# Editing a minibinder against a bacteriocin immunity protein

The target is a bacteriocin immunity protein from Lactobacillales.

Target sequence: MDKEIKNNAQRYVGDLIKLLESRTEQPSKLLDITDVLSQVSLKLDSESNPEVLVNKLVNYIRSVAIAGRINFSKEEEALVIELGTIGQKAGINGQYMADFSDKSQFYGIFDKNKIPRR

Starting binder: NKEKEKERKREVIKNLKKQIYELEEFKKKQGKELDFDDQLLILFMIMDAFVNMGEKDKAKKLYDIAYKLKDIDKELQ

Backbone model:
């Protein structure tokens, strides 16, 4: 079950990164989204609770896209929706009182990669 | 069956209520009320809930409307 969830999430994350990076314009909030997508891709295989991580990812994507007035294409939106379906499986454990648009929630103090500045 | 479907929808609604509550509590701790961006976020959360309840066609129509609302707001600023 965790392996199937991780594999599907990796595929959706990878496909979404590819589409977003192929865009001609790369405003800072779009770069923030692709940074977090890339960081989640690195963490997914070792994540003990991938549904919670994916739920936080979807909340971040939605919050930052709204703030940046970024509209997703039909293909991009379908991928965000699929990730949201995975994140829904976290149930109550997937939500907590935090800034949904806080990029730092995806980078731990001991993580190898530091938060990219955009 | 209808009873299992009804229970799945209850779980989706429960999760949606929790997610909205968490957003409201975060804003409250910042001494703020929900702004328009927060309301748009909640609108997308509701439409994602329709997807998870199996109402994909209805959700798709609502996504189209929500994007139009966002675009109209942008133009009026």
């Amino acid at each position: 079950m965790d392996k199937e969830i991780k594999n599907n999430a990796q595929r959706y994350v990878g496909d979404l990164i590819k589409l977003l990076e192929s865009r001609t314009e790369q405003p800072s909030k779009l770069l923030d989204i692709t940074d977090v997508l890339s960081q989640v891709s690195l963490k997914l295989d070792s994540e003990s609770n991938p549904e919670v991580l994916v739920n936080k990812l979807v909340n971040y994507i939605r919050s930052v896209a709204i703030a940046g007035r970024i509209n997703f294409s039909k293909e991009e939106e379908a991928l965000v929706i699929e990730l949201g379906t995975i994140g829904q499986k976290a149930g109550i454990n997937g939500q907590y009182m935090a800034d949904f648009s806080d990029k730092s929630q995806f980078y731990g103090i001991f993580d190898k990669n530091k938060i990219p500045r955009r | 069956n209808k009873e299992k479907e009804k229970e799945r929808k209850r779980e989706v609604i429960k999760n949606l209520k929790k997610q909205i509550y968490e957003l409201e509590e975060f804003k409250k701790k910042q001494g703020k009320e929900l702004d328009f961006d927060d309301q748009l976020l909640i609108l997308f959360m509701i439409m994602d809930a329709f997807v998870n309840m199996g109402e994909k066609d209805k959700a798709k129509k609502l996504y189209d409307i929500a994007y139009k609302l966002k675009d109209i707001d942008k133009e009026l600023q």

All structures and effects described here come from computation, not from experiment.

## Round 1: Lys18Asn and Glu22Ser

Together, Lys18Asn and Glu22Ser in the binder's first helix are predicted to stabilize the complex. Lys18 lies against the target's Ile92, whereas Asn18 meets the target's Gln95 and hydrogen-bonds to it. Glu22 touches the target's Tyr96 and Met97 and bonds to the Met97 backbone, while Ser22 bonds to the Tyr96 backbone instead.

Shorter side chains may fit this target loop better, though neither edit can be credited alone. Both carry forward into the parent, the best design so far.

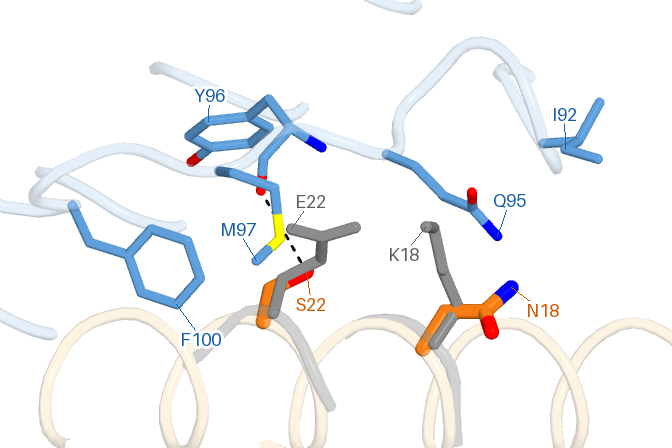
Lys18Asn and Glu22Ser, with old side chains in gray, new ones in orange, and target residues including Ile92, Gln95, Tyr96 and Met97 in blue. Throughout, dashed lines are the polar contacts of just the one model drawn; some don't hold up in repeat predictions, and the text doesn't count them.

## Round 2: Ser22Val and Leu23Gln

Ser22Val and Leu23Gln, also in helix 1, leave predicted binding about where it was. Valine has no hydroxyl to bond with the target's Tyr96 backbone and rests against neighboring Met97 instead. Gln23 makes fuller contact with the target's Phe100 than leucine does, but the binder's Val12 and Asn15 lose their hold on the target's Gln88. The gains and losses may cancel, and the parent stays.

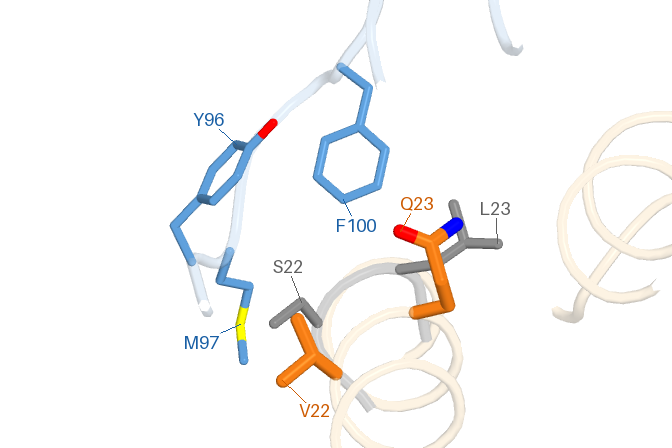
Ser22Val and Leu23Gln beside the target's Tyr96, Met97 and Phe100.

## Round 3: Phe36Ser

In helix 2, Phe36Ser makes little difference to predicted stability. Phe36 only grazes the target's Arg69, and serine finds no lasting partner. The ring probably sits too far toward the edge of the interface to contribute much. The edit is not kept.

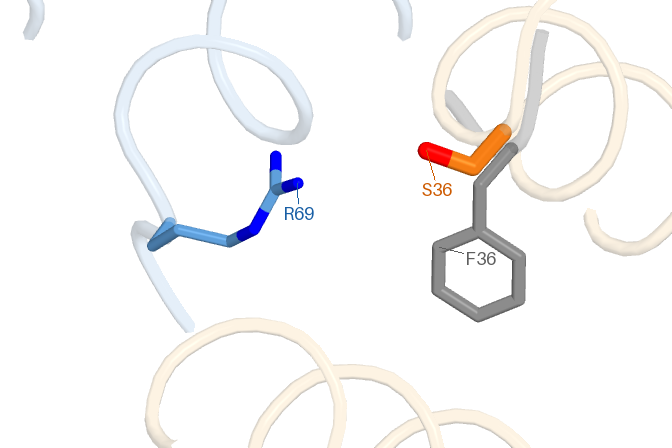
Phe36Ser near the target's Arg69.

## Round 4: Lys70Asp

With Lys70Asp in helix 3, the design is predicted to bind more weakly. Lys70 runs along a target loop, touching Arg69 and hydrogen-bonding to Asn71 and the backbone of Ile70. Aspartate trades all of this for a salt bridge with the same arginine.

A negative charge looks like the natural partner for arginine, but lysine's reach and ability to donate hydrogen bonds appear to be worth more here. The parent keeps Lys70.

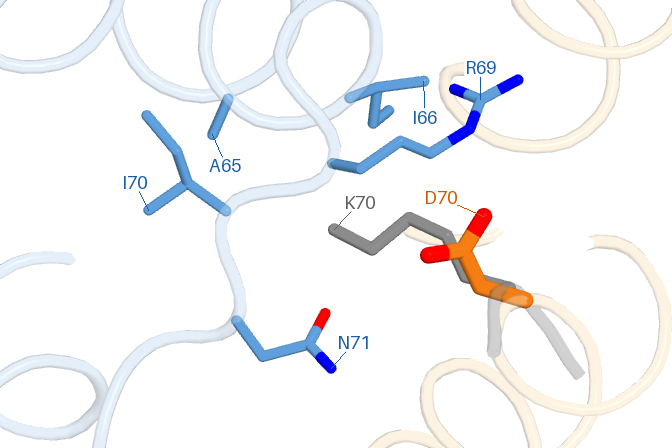
Lys70Asp with the target's Ala65, Ile66, Arg69, Ile70 and Asn71.

## Round 5: Tyr67Phe

Tyr67Phe, which removes a hydroxyl from helix 3, is predicted to destabilize the complex. Tyr67 sits against the target's Asn71 and Phe72 and hydrogen-bonds to its Glu77 and Phe72 backbone. Phenylalanine retains only the Asn71 contact. One plausible cost is that a bulky, nonpolar ring remains beside polar groups it cannot satisfy. The edit is dropped.

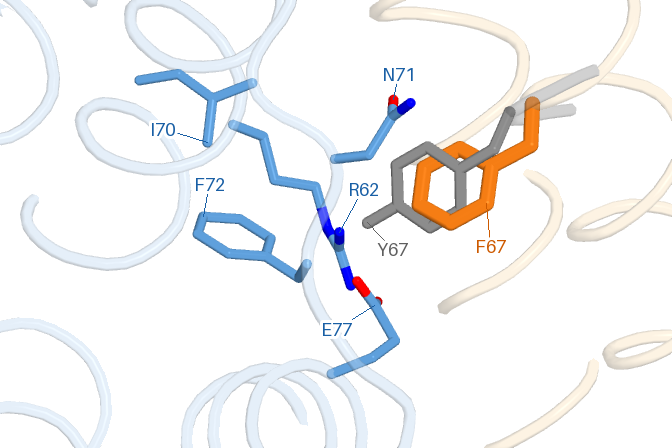
Tyr67Phe among target residues including Asn71, Phe72 and Glu77.

## Round 6: Phe44Trp and Asp48Lys

The helix 2 pair Phe44Trp and Asp48Lys is predicted to destabilize the complex severely. In the parent, Phe44 leans on the target's Arg62 and Ile66, and Asp48 forms a salt bridge with that arginine. The variant cannot be placed reliably on the target, so its contacts are unknown.

Tryptophan may be too large for the space, or lysine may be repelled by the target's Arg62. This round cannot separate the possibilities, and neither edit is kept.

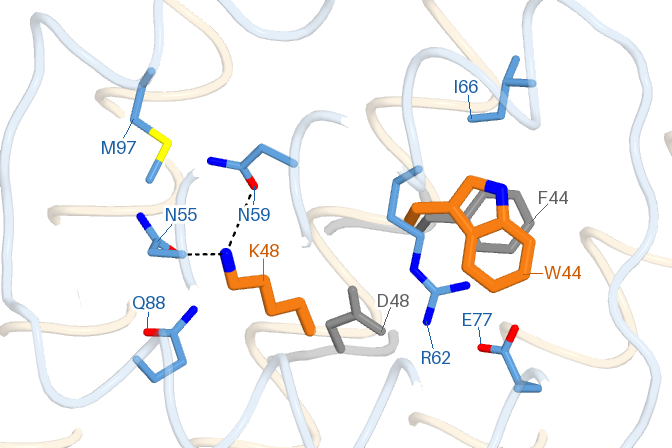
Phe44Trp and Asp48Lys, shown with target residues including Arg62, Ile66 and Glu77.

## Round 7: Asp71Tyr and Lys74Gln

Predicted binding holds steady when Asp71Tyr and Lys74Gln are made near the end of helix 3. Tyr71 touches the target's Asn71 without the hydrogen bond that aspartate makes. Gln74 supplies a bond to that asparagine while staying against the target's Arg69, as lysine does. Moving the bond between binder positions may amount to an even exchange. The parent is unchanged.

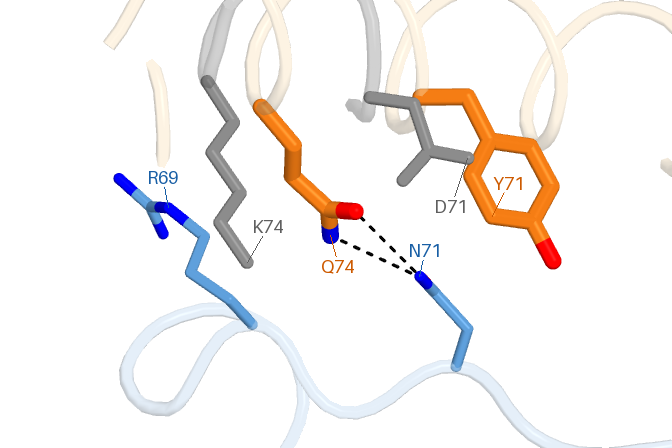
Asp71Tyr and Lys74Gln beside the target's Arg69 and Asn71.

## Round 8: Tyr67Asn

Tyr67Asn in helix 3 is predicted to bind about as tightly as the parent. The short asparagine only brushes the target's Asn71 and gives up tyrosine's hydrogen bonds, but the binder's Tyr63 takes over the bond to the target's Phe72 backbone.

That compensation, along with the absence of a nonpolar ring at position 67, may explain why asparagine is tolerated where phenylalanine is not. The more similar-looking replacement is not always the gentler one. Tyr67 stays in the parent.

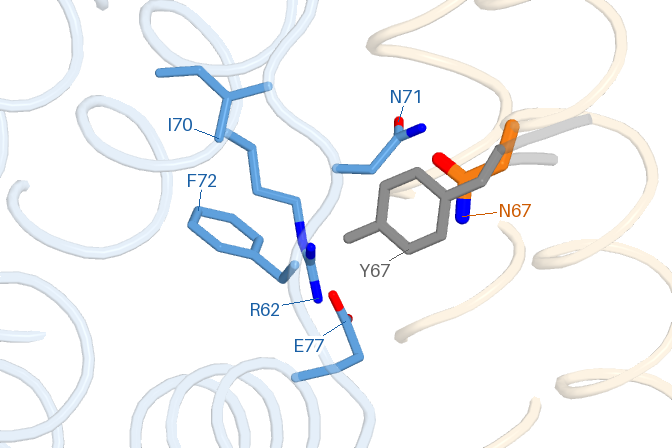
Tyr67Asn with target residues including Asn71, Phe72 and Glu77.

## Round 9: Asp71Glu

Lengthening a helix 3 side chain with Asp71Glu has no clear effect on predicted stability. Aspartate's hydrogen bond to the target's Asn71 gives way to a glancing contact. Farther off, the binder's Gln19 switches its bonding from the target's Asn59 to Asn55 and Gln88. The bond from position 71 seems dispensable, but the edit offers no gain and is set aside.

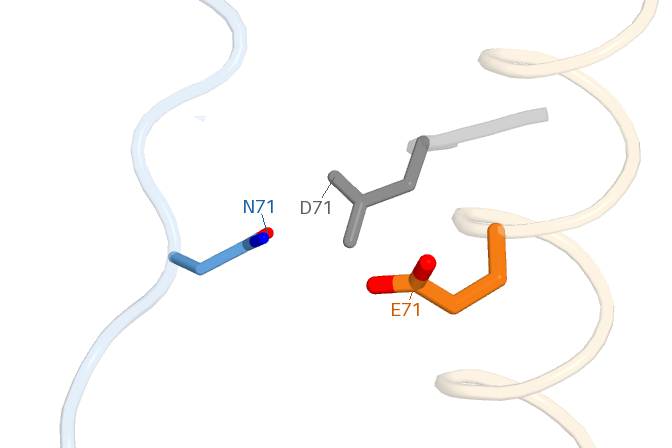
Asp71Glu next to the target's Asn71.

## Round 10: Phe26Leu

Phe26Leu in helix 1 is predicted to be neutral. Leucine covers the same target loop residues as phenylalanine, Ala98 and Asp99, which suggests that this contact does not require an aromatic ring. The parent retains Phe26.

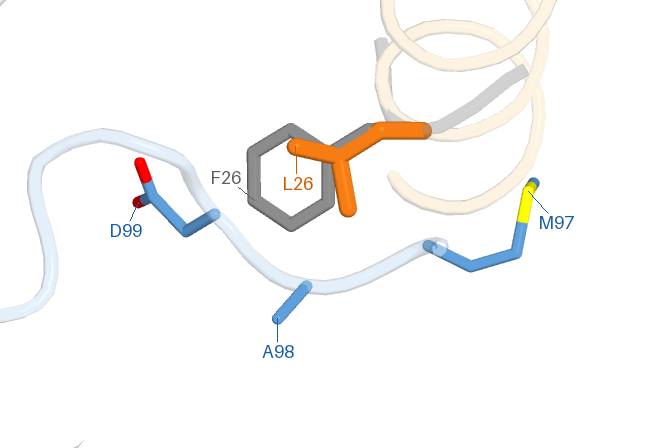
Phe26Leu alongside the target's Met97, Ala98 and Asp99.

## Round 11: Lys60Asp

Reversing a charge in helix 3 with Lys60Asp leaves predicted affinity essentially unchanged. Neither side chain engages the target consistently, which probably explains why the sign of the charge matters so little. The edit is not carried forward.

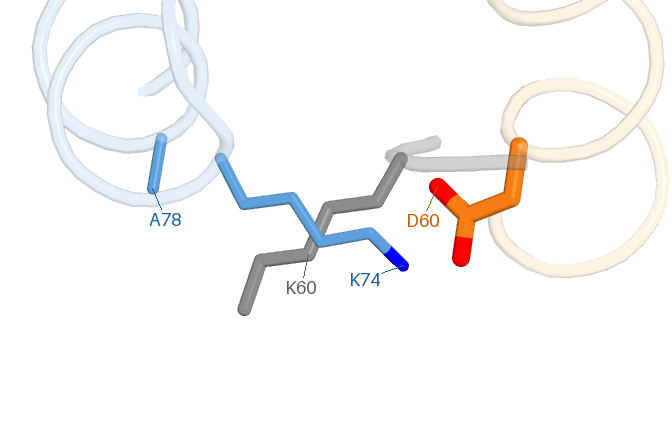
Lys60Asp, shown with the target's Lys74 and Ala78.

## Round 12: Phe44Gln

A binder carrying Phe44Gln in helix 2 is predicted to bind more weakly. In place of the ring's contacts with the target's Arg62 and Ile66, glutamine hydrogen-bonds to the target's Phe72 backbone. The binder also shifts, and its first helix loses contacts with the target's Asn59, Gln88 and Gly91.

The ring likely helps seat the whole binder by covering isoleucine and the nonpolar part of arginine, a job the new hydrogen bond does not seem to do. Phe44 stays.

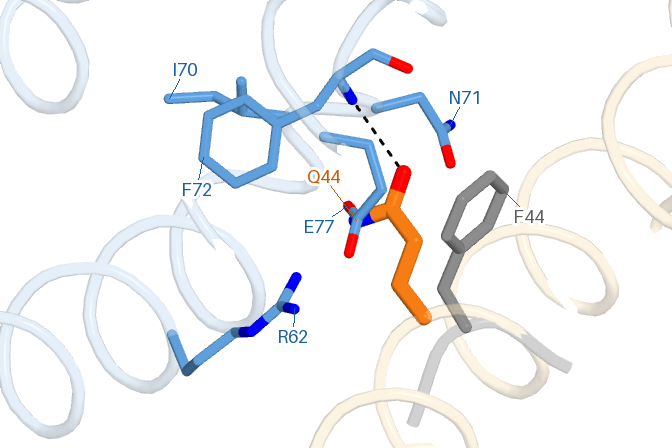
Phe44Gln, with the parent overlaid on the new pose, near target residues including Arg62 and Phe72.

## Round 13: Leu40Asp

Leu40Asp, a turn away in helix 2, is predicted to destabilize the complex. Both side chains touch the target's Ile66, but aspartate brings a charge to a hydrophobic surface, where shedding water is probably costly. Hydrogen bonds to the target's Phe72, Gln88 and Gln95 also disappear elsewhere. The parent keeps its leucine.

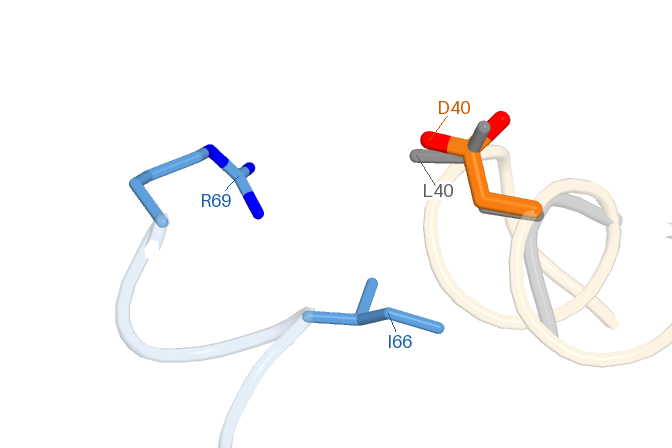
Leu40Asp beside the target's Ile66 and Arg69.

## Round 14: Asp48Gln

With Asp48Gln in helix 2, the design is predicted to bind more tightly. Asp48 has a salt bridge with the target's Arg62, but also sits close to the target's negatively charged Glu77. Neutral Gln48 reaches along a target helix, hydrogen-bonding to the Ile81 backbone and touching Gly84. The binder's Met47 replaces its Tyr63 against that isoleucine.

Relief from charge repulsion and the new contacts apparently outweigh the lost salt bridge. This variant becomes the parent.

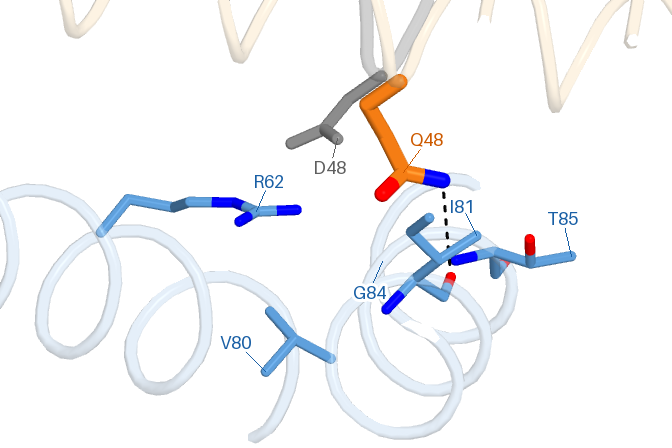
Asp48Gln with the target's Arg62, Val80, Ile81, Gly84 and Thr85.

## Round 15: Asn18Ser

Back in helix 1, Asn18Ser produces no appreciable change in predicted binding. In the current parent, Asn18 touches the target's Gln95, and serine keeps that contact while adding a hydrogen bond. Such a bond may gain little over the ones both groups could make with water. Asn18 remains.

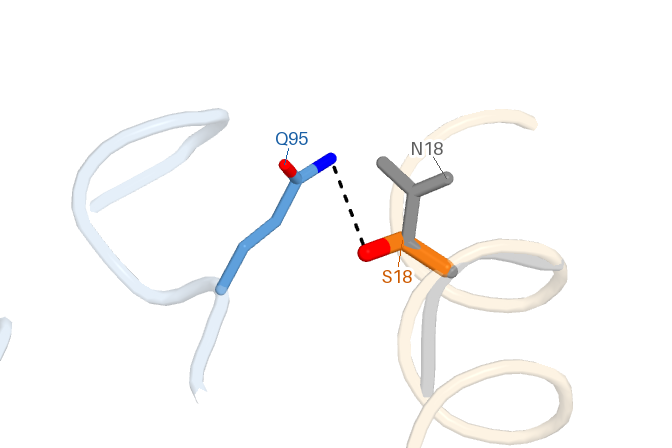
Asn18Ser next to the target's Gln95.

## Round 16: Tyr63Lys

Tyr63Lys in helix 3 is predicted to stabilize the complex. Both tyrosine and lysine lie against the target's Glu77, and the binder's Tyr67 now settles against it too. The contacts alone explain little, since no salt bridge appears, but a positive charge near the glutamate may add attraction. The edit is kept.

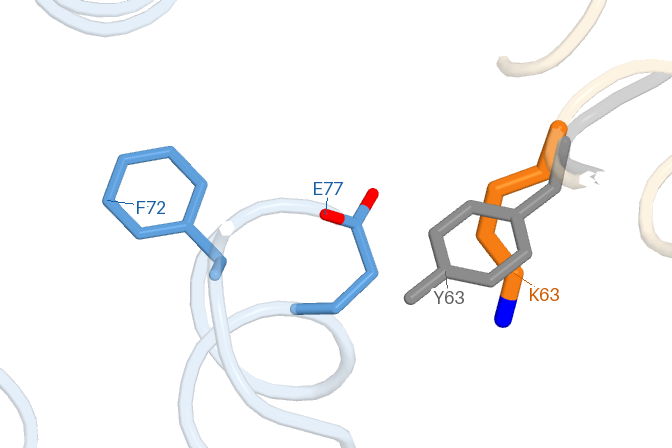
Tyr63Lys beside the target's Phe72 and Glu77.

## Lys18Asn, Glu22Ser, Asp48Gln and Tyr63Lys together

The best design of the series combines these four edits and is predicted to bind far more tightly than the starting binder.

Final binder: NKEKEKERKREVIKNLKNQIYSLEEFKKKQGKELDFDDQLLILFMIMQAFVNMGEKDKAKKLKDIAYKLKDIDKELQ

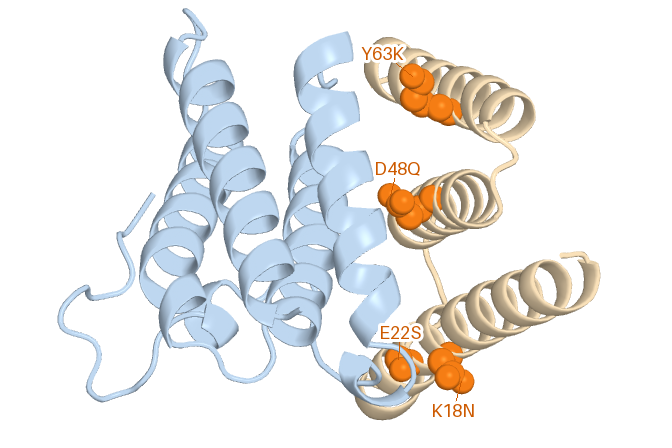
The whole final complex, with the target in pale blue, the binder in pale orange, and side chains that differ from the start as orange spheres.

## What this target wants from a binder

The predictions favor a hydrophobic center on binder helix 2, where Leu40, Leu41 and Phe44 gather around the target's Ile66. Aspartate at 40 and glutamine at 44 are both unfavorable, and tryptophan at 44 combined with lysine at 48 is strongly so. Position 48 lies near target charges of both signs and does best, among the residues tried, with neutral, hydrogen-bonding glutamine.

On binder helix 3, the models prefer lysine at 63 beside the target's Glu77, and lysine at 70 along the target loop from Arg69 to Asn71, where aspartate is a poor substitute despite its salt bridge. Binder position 67 accepts tyrosine or asparagine, both able to hydrogen-bond, while phenylalanine is best avoided.

On binder helix 1, the predictions favor short polar residues at 18 and 22, taken as a pair, against the target's Gln95 and Tyr96. Leucine serves as well as phenylalanine at 26, and elsewhere in the binder, positions 36, 60, 71 and 74 tolerate the changes tried.